Biochemist: The target is the flagellar protein FlgN from Phyllobacteriaceae: MSSLDTDDRVLKVLNRLDAVLDFENTALGTDPDFDVEASNVLKSRCLYELSTLTEAVQPEQMSGRHGEMLVAIRGKLERNTAKVKAHLDAVRKVTDLLRDAAQEAEADGTYTADQFYMREVI

The starting nanobody, numbered sequentially along its chain, is: QVQLQESGGGLVQAGGSLRLSCAASGTIFGLLYGGWYRQAPGKERELVAGIAGKHQKVYADSVKSRFTISRDNAKNTVYLQMNSLKPEDTAVYYCAALDGGDDGGLYWGQGTQVTVSS

Predicted structure:
Amino acid sequence: MSSLDTDDRVLKVLNRLDAVLDFENTALGTDPDFDVEASNVLKSRCLYELSTLTEAVQPEQMSGRHGEMLVAIRGKLERNTAKVKAHLDAVRKVTDLLRDAAQEAEADGTYTADQFYMREVI
Amino acid sequence: QVQLQESGGGLVQAGGSLRLSCAASGTIFGLLYGGWYRQAPGKERELVAGIAGKHQKVYADSVKSRFTISRDNAKNTVYLQMNSLKPEDTAVYYCAALDGGDDGGLYWGQGTQVTVSS
Repeated sequence: MSSLDTDDRVLKVLNRLDAVLDFENTALGTDPDFDVEASNVLKSRCLYELSTLTEAVQPEQMSGRHGEMLVAIRGKLERNTAKVKAHLDAVRKVTDLLRDAAQEAEADGTYTADQFYMREVI
Repeated sequence: QVQLQESGGGLVQAGGSLRLSCAASGTIFGLLYGGWYRQAPGKERELVAGIAGKHQKVYADSVKSRFTISRDNAKNTVYLQMNSLKPEDTAVYYCAALDGGDDGGLYWGQGTQVTVSS
């Protein structure tokens, strides 16, 4: 693969990541119905593809050709990381509450397998 | 190859309404995201509204409750209904579409000017 072909593919992946981050950063904290898992798959795919493409490219080649875009994407990633952390902290608090309630039910000594009913989901 | 064409821009007085359309030519299968961006002179391009799948819509805080994004799959068209327009909404509006297939191609329209006068 030539350096020009690699450069074009890097630019395409960066543009795609840029758009995915815009969508996720706009939705997190404002849209409770946002499909975070679907967005994470897209984001992870972009990051994996970038890591693969950049194995054959020196860092100074990246910054020289894509510098402004890399700076912009880093800023979006930093905001994204902060928003994702806030989301995960909220989920963690609910998970901790549910775990504590389950442990109290077990401590009563009345817990049995029949009282733990799992609903099948198709 | 996918091409996006915007229409519906123009000059409107504050408080007025416009409806932008973005028509895709060619086949988009697995469209993950359709969106409208805007860029005012001297400012960075910003996402205004986005639509993913059938039901997921996102809006910038500055346009919430005033703008509505929608999609007509039969016409391969994404719409932006803009109500209660303000002078700060003045910008070039760009349509963007992310194809979820193969390489995940991102496509842009050429832009349509929206000017809101006071």

Structural biologist: Every structure and binding change here comes from a computer model, not from measurement.

Biochemist: What does leucine 98 to isoleucine do in the nanobody's CDR3?

Structural biologist: Predicted binding is essentially unchanged, so the starting design remains the incumbent. The replacement only moves a branch on a hydrophobic side chain, and neither version settles reliably on FlgN.

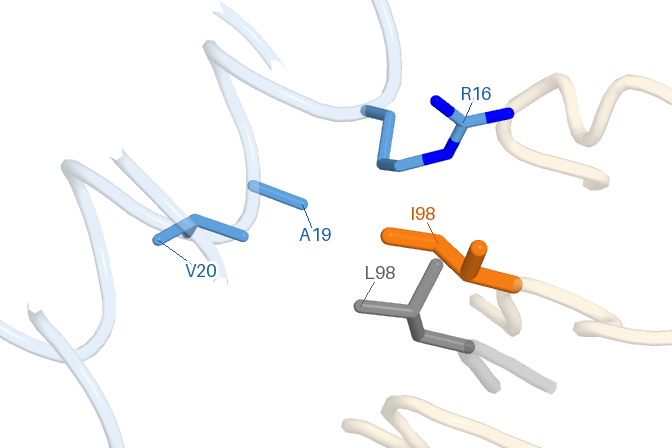
Leucine 98 to isoleucine near target Arg16, Ala19 and Val20, with old side chains gray, new ones orange and target residues blue. Each close-up shows one of several predicted models, with close polar atoms joined by dashes; the text follows the consensus of the predictions, so the two can differ.

Biochemist: And glycine 50 to arginine with isoleucine 51 to phenylalanine, in CDR2?

Structural biologist: That mutant is a poorer predicted binder. It adds charge and bulk, but its placement is still uncertain, so contacts cannot explain the loss.

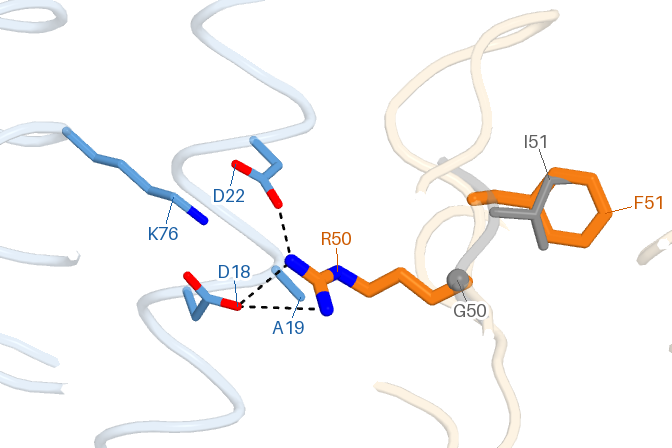
Glycine 50 to arginine and isoleucine 51 to phenylalanine near target Asp18, Ala19 and Asp22, with the old binder overlaid.

Biochemist: What about glycine 50 to histidine, alanine 52 to lysine and leucine 98 to glycine?

Structural biologist: Predicted binding is weaker. CDR2 gains larger polar groups and CDR3 loses a hydrophobic one, with no dependable binding position to show which matters.

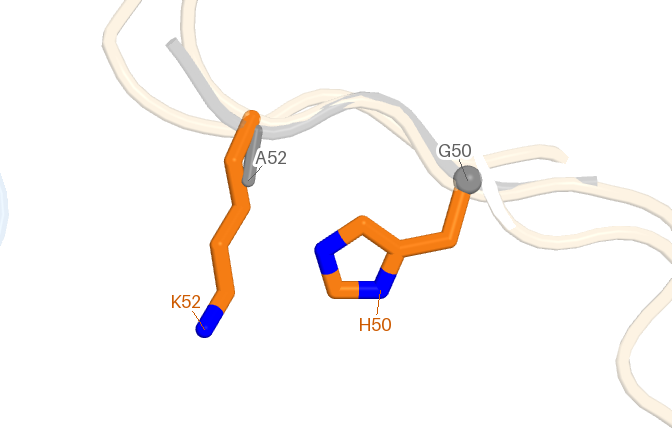
Alanine 52 to lysine and glycine 50 to histidine, with the old binder overlaid and no target residue close enough to draw.

Biochemist: How do isoleucine 51 to asparagine and glutamine 56 to tyrosine fare?

Structural biologist: This CDR2 pair brings a predicted loss. The docking remains too uncertain to say why, and the starting design stays.

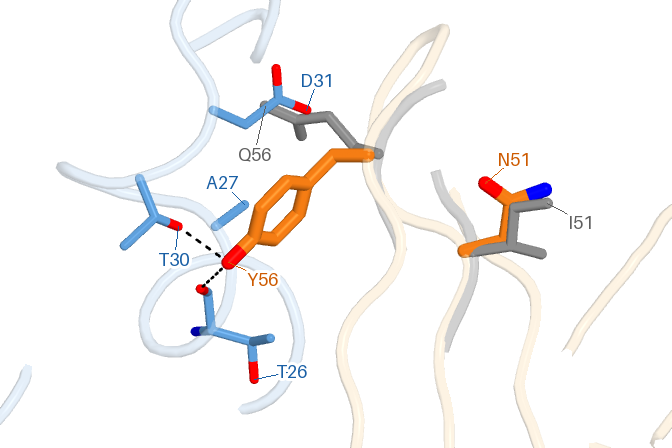
Glutamine 56 to tyrosine and isoleucine 51 to asparagine near target Thr26, Ala27 and Thr30, with the old binder overlaid.

Biochemist: What happens with leucine 32 to isoleucine in CDR1 and valine 58 to alanine in CDR2?

Structural biologist: Predicted binding is stronger, and this mutant becomes the incumbent. A defined interface appears, with Ala58 against Phe23, Thr26 and Ala27 on a target helix, while Ile32 makes no consistent contact. A small methyl group may let that helix come closer than valine does, though the two replacements are not separated.

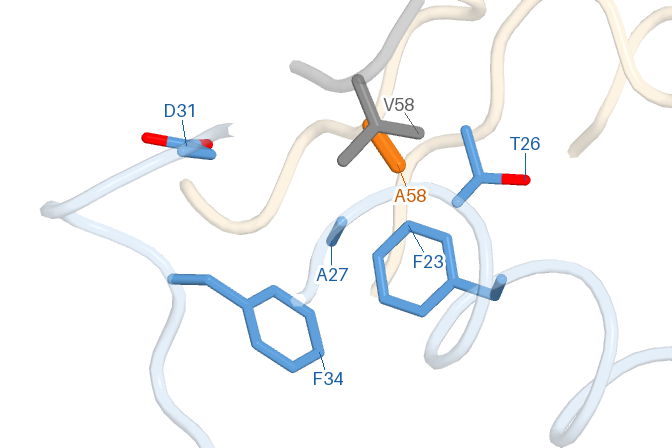
Valine 58 to alanine beside target Phe23, Thr26 and Ala27.

Biochemist: And tyrosine 59 to arginine in CDR2 with leucine 106 to phenylalanine in CDR3?

Structural biologist: The predicted loss is large. In the incumbent, Tyr59 grazes target Thr26 and Leu106 rests on target Asn15 and Ala19, whereas the mutant has no reliable placement. The new charge or the broader ring could be responsible.

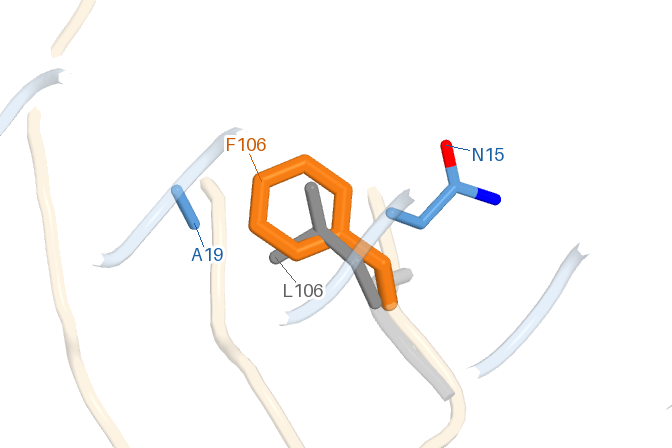
Leucine 106 to phenylalanine beside target Asn15 and Ala19.

Biochemist: What does alanine 52 to leucine do in CDR2?

Structural biologist: It makes a better predicted binder, the new incumbent. Alanine reaches only the target's Phe23, while leucine also meets its Ala38, Ser39 and Leu42. The longer side chain probably fills a largely hydrophobic space between two helical stretches, shielding it from water.

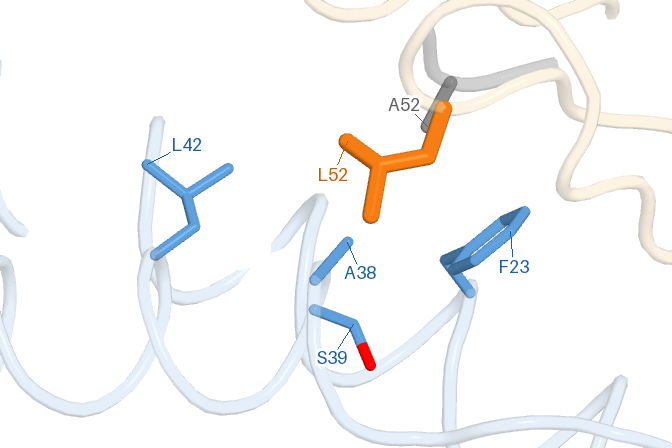
Alanine 52 to leucine among target Phe23, Ala38, Ser39 and Leu42.

Biochemist: What about isoleucine 32 to leucine with aspartate 102 to proline, in CDR3?

Structural biologist: Predicted binding weakens. Ile32's light touch on target Leu42 disappears, and neither residue at 102 holds a contact. Proline might restrict the loop unfavorably, but the contacts explain little.

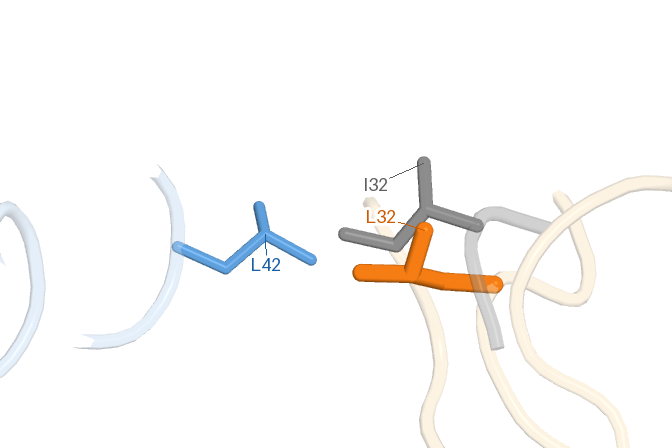
Isoleucine 32 to leucine near target Leu42.

Biochemist: And leucine 98 to asparagine?

Structural biologist: That is a much poorer predicted binder. Leu98 lies against target Arg16, and with asparagine the complex loses its defined arrangement. Arginine has a hydrocarbon stem beneath its charged tip, which plausibly suits a hydrophobic neighbor better than a polar amide.

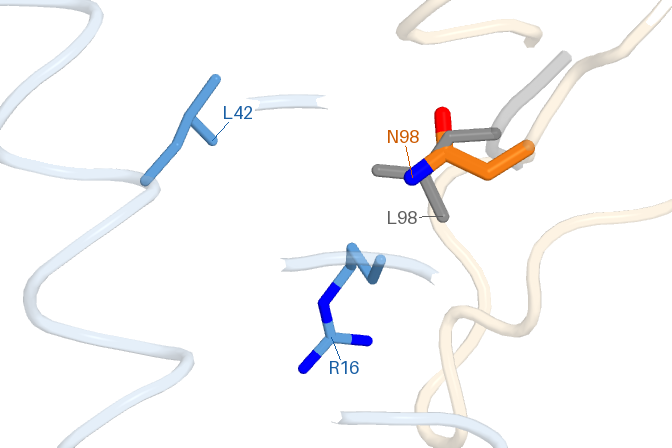
Leucine 98 to asparagine near target Arg16 and Leu42.

Biochemist: How about lysine 57 to arginine, alanine 58 to tyrosine and aspartate 103 to tryptophan?

Structural biologist: Predicted binding is far weaker. In the incumbent, Lys57 brushes target Phe23 and Asp31, Ala58 sits on the helix, and CDR3's Asp103 forms a salt bridge with target Lys12. The mutant cannot be placed with confidence. Tyrosine may crowd the helix, and tryptophan cannot form that salt bridge, so either could contribute.

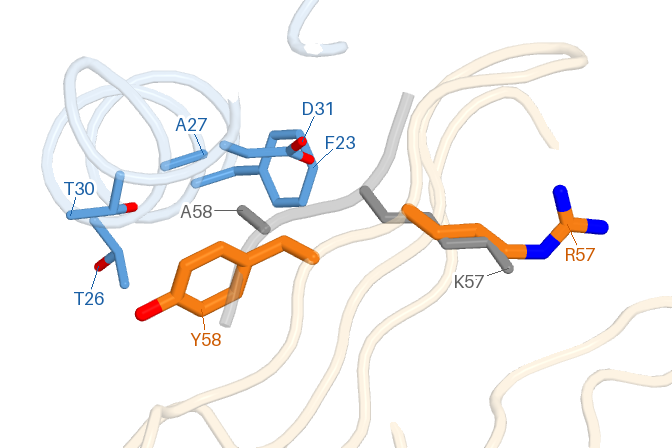
Alanine 58 to tyrosine and lysine 57 to arginine near target Phe23, Thr26, Ala27 and Asp31.

Biochemist: What comes of leucine 31 to phenylalanine, histidine 55 to glycine and leucine 98 to isoleucine?

Structural biologist: A predicted gain, and all three pass into the incumbent. Positions 31 in CDR1 and 55 in CDR2 have no lasting target contact before or after. Ile98 keeps leucine's contact with target Arg16, while the nanobody's Gln56 loses its contact with target Asp35. None of that explains the gain, which might come from altered loop shape.

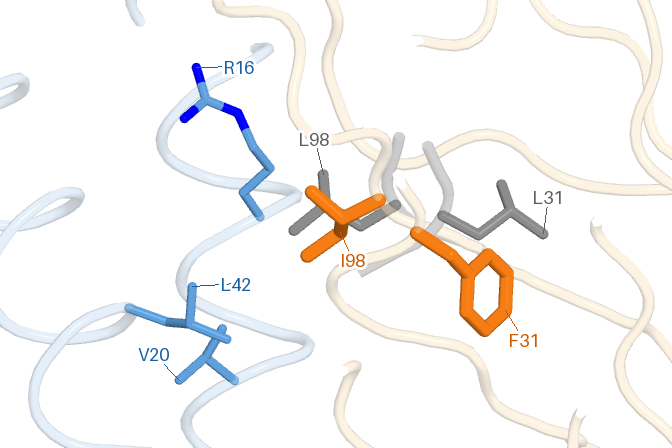
Leucine 98 to isoleucine and leucine 31 to phenylalanine, with target Arg16, Val20 and Leu42.

Biochemist: And glycine 104 to glutamine in CDR3?

Structural biologist: Predicted binding stays about level, so the incumbent holds. The backbone hydrogen bond to target Arg16 persists, glutamine adds packing against Arg16 and Arg45, and the nanobody's Asp102 gains a backbone hydrogen bond to Arg45. Extra contacts need not improve a prediction.

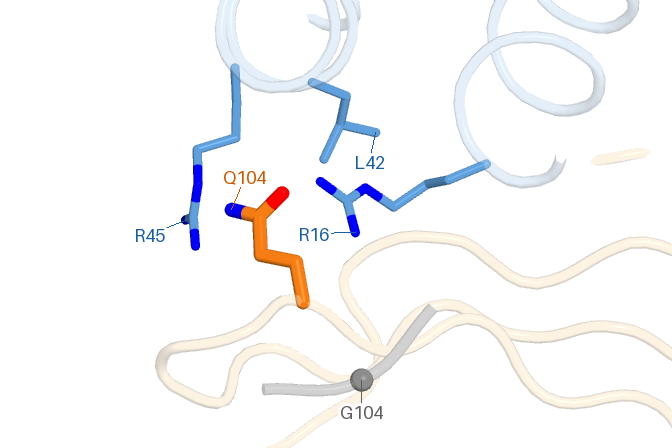
Glycine 104 to glutamine near target Arg16, Leu42 and Arg45, with the old binder overlaid.

Biochemist: What about isoleucine 32 to leucine, glycine 34 to valine, glycine 104 to glutamine and glycine 105 to proline?

Structural biologist: This mutant is a better predicted binder and takes over as the incumbent. Leu32 meets target Leu42 as isoleucine does, and Gln104 again hydrogen-bonds to Arg16 and lies against both target arginines. CDR1's Val34 and CDR3's Pro105 make no regular contact. Gly105's faint touches on target Lys12 and Arg16 go, as does Leu106's contact with target Ala19. Replacing glycines may stiffen the loops usefully, but no single replacement can take the credit.

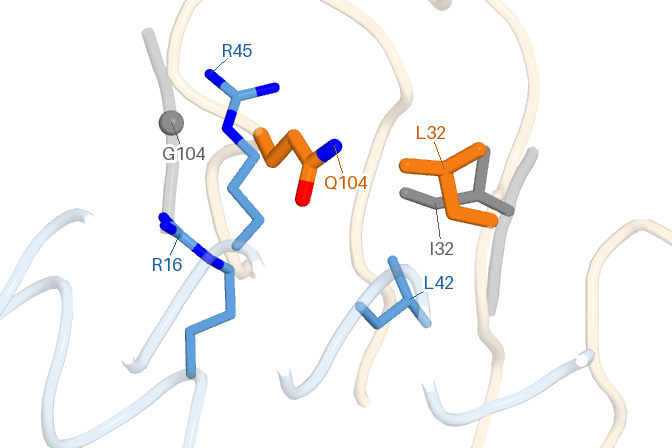
Glycine 104 to glutamine and isoleucine 32 to leucine, with target Arg16, Leu42 and Arg45 and the old binder overlaid.

Biochemist: And leucine 32 to isoleucine, leucine 52 to phenylalanine, tyrosine 59 to isoleucine and aspartate 103 to glutamate?

Structural biologist: Predicted binding falls sharply. Position 32 still meets target Leu42, 59 still skims Thr26 and Thr30, and 103 keeps its backbone hydrogen bond to Arg16. At 52, phenylalanine retains target Phe23 and Ser39 but trades Phe34 and Ala38 for Leu42, while the nanobody's Gln56 gains a hydrogen bond to target Asp35's backbone. The rigid ring may fit less well, though these shifts hardly account for so large a loss.

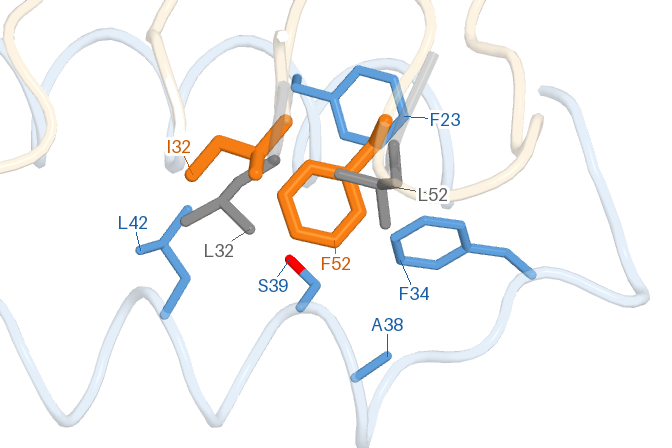
Leucine 52 to phenylalanine and leucine 32 to isoleucine, with target Phe23, Phe34, Ala38, Ser39 and Leu42.

Biochemist: What does leucine 106 to alanine do?

Structural biologist: It gives a much poorer predicted binder. Leucine lies on target Asn15, whereas alanine meets Arg16 instead. The nanobody's Tyr33 picks up target Ala19, but Asp103 loses its backbone hydrogen bond to Arg16. Leucine's bulk seems to help hold CDR3 in position.

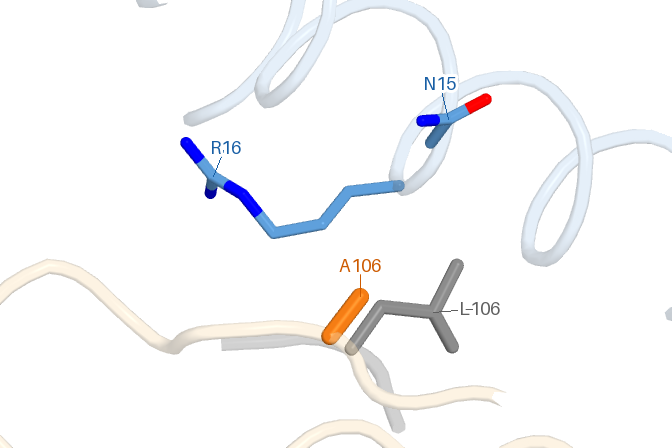
Leucine 106 to alanine beside target Asn15 and Arg16.

Biochemist: How about alanine 58 to serine, tyrosine 59 to arginine and leucine 106 to tryptophan?

Structural biologist: Predicted binding is much weaker, and the docking turns uncertain. The replacements affect Ala58's seat on the target helix, Tyr59's light contact with Thr26 and Thr30, and Leu106's with Asn15. Arginine at 59 again accompanies an aromatic at 106, so their effects remain tangled.

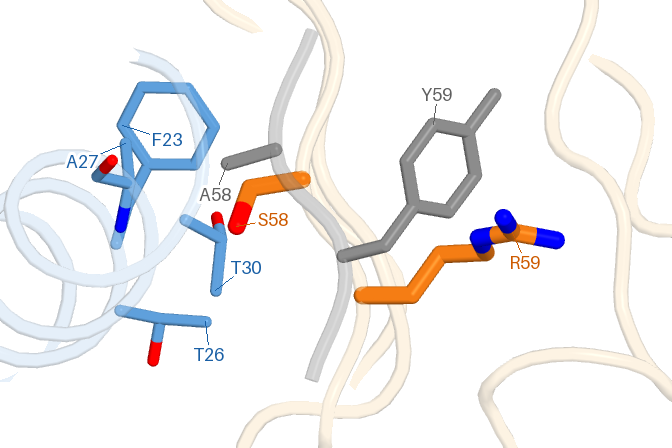
Alanine 58 to serine and tyrosine 59 to arginine near target Phe23, Thr26, Ala27 and Thr30.

Biochemist: And leucine 52 to glutamate?

Structural biologist: The result is a predicted loss. Glutamate keeps target Phe23 but gives up Phe34, Ala38 and Ser39, and Gln56's new hydrogen bond to target Asp35's backbone does not compensate. A carboxylate is probably costly to bury in this mostly nonpolar spot.

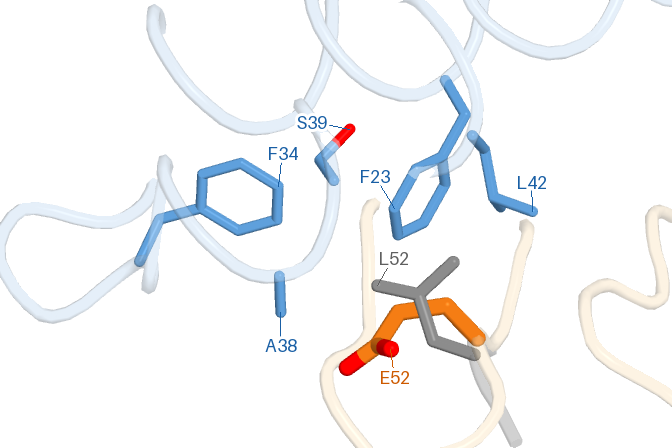
Leucine 52 to glutamate near target Phe23, Phe34, Ala38 and Ser39.

Biochemist: What about glutamine 56 to proline with lysine 57 to leucine?

Structural biologist: That mutant is a far poorer predicted binder. Gln56 rests on target Phe34 and Ala38, and proline keeps only Phe34. Lys57 grazes target Phe23, and leucine adds only faint touches on Ala27 and Asp31. Proline may distort CDR2, but the pair is not separated.

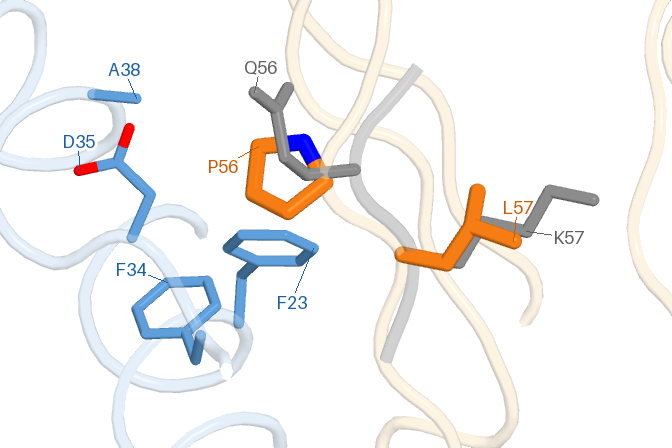
Glutamine 56 to proline and lysine 57 to leucine near target Phe23, Phe34, Asp35 and Ala38.

Biochemist: Which design comes out on top?

Structural biologist: The incumbent carrying Phe31, Val34, Leu52, Gly55, Ala58, Ile98, Gln104 and Pro105, with position 32 back at leucine. It has a confidently modelled interface and is a far better predicted binder than the start.

Its sequence is: QVQLQESGGGLVQAGGSLRLSCAASGTIFGFLYVGWYRQAPGKERELVAGILGKGQKAYADSVKSRFTISRDNAKNTVYLQMNSLKPEDTAVYYCAAIDGGDDQPLYWGQGTQVTVSS

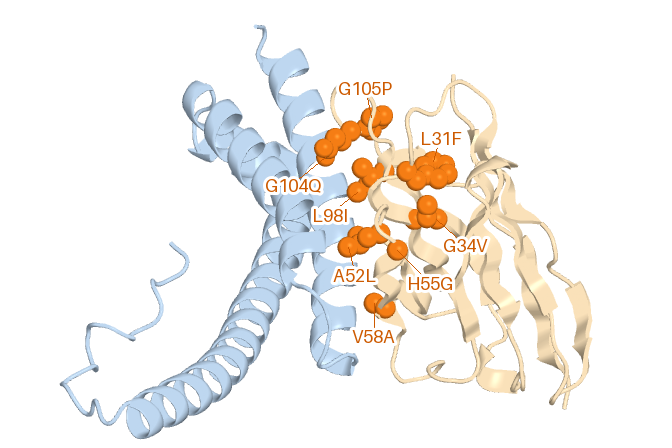
The whole final complex, with FlgN pale blue, the nanobody pale orange and side chains that differ from the start as orange spheres.

Biochemist: So what does FlgN want from a binder?

Structural biologist: The predictions favor hydrophobic cover around the target's Phe23. Leucine at nanobody position 52 has the clearest support, with a small alanine at 58 and with Tyr33 and framework Leu47 also meeting that ring. At the edges, the nanobody's Leu32 covers target Leu42, Gln56 meets target Phe34 and Ala38, and framework Lys64 hydrogen-bonds to target Thr30's backbone.

Around the target's Arg16, they favor leucine or isoleucine at 98, backbone hydrogen bonds from 103 and 104, and leucine at 106 against target Asn15.

Single replacements argue against glutamate at 52, asparagine at 98 and alanine at 106. Aromatics at 52, 58 or 106, arginine at 59 and proline at 56 also accompany weaker predicted binding, but only in combinations, so those cautions are less certain.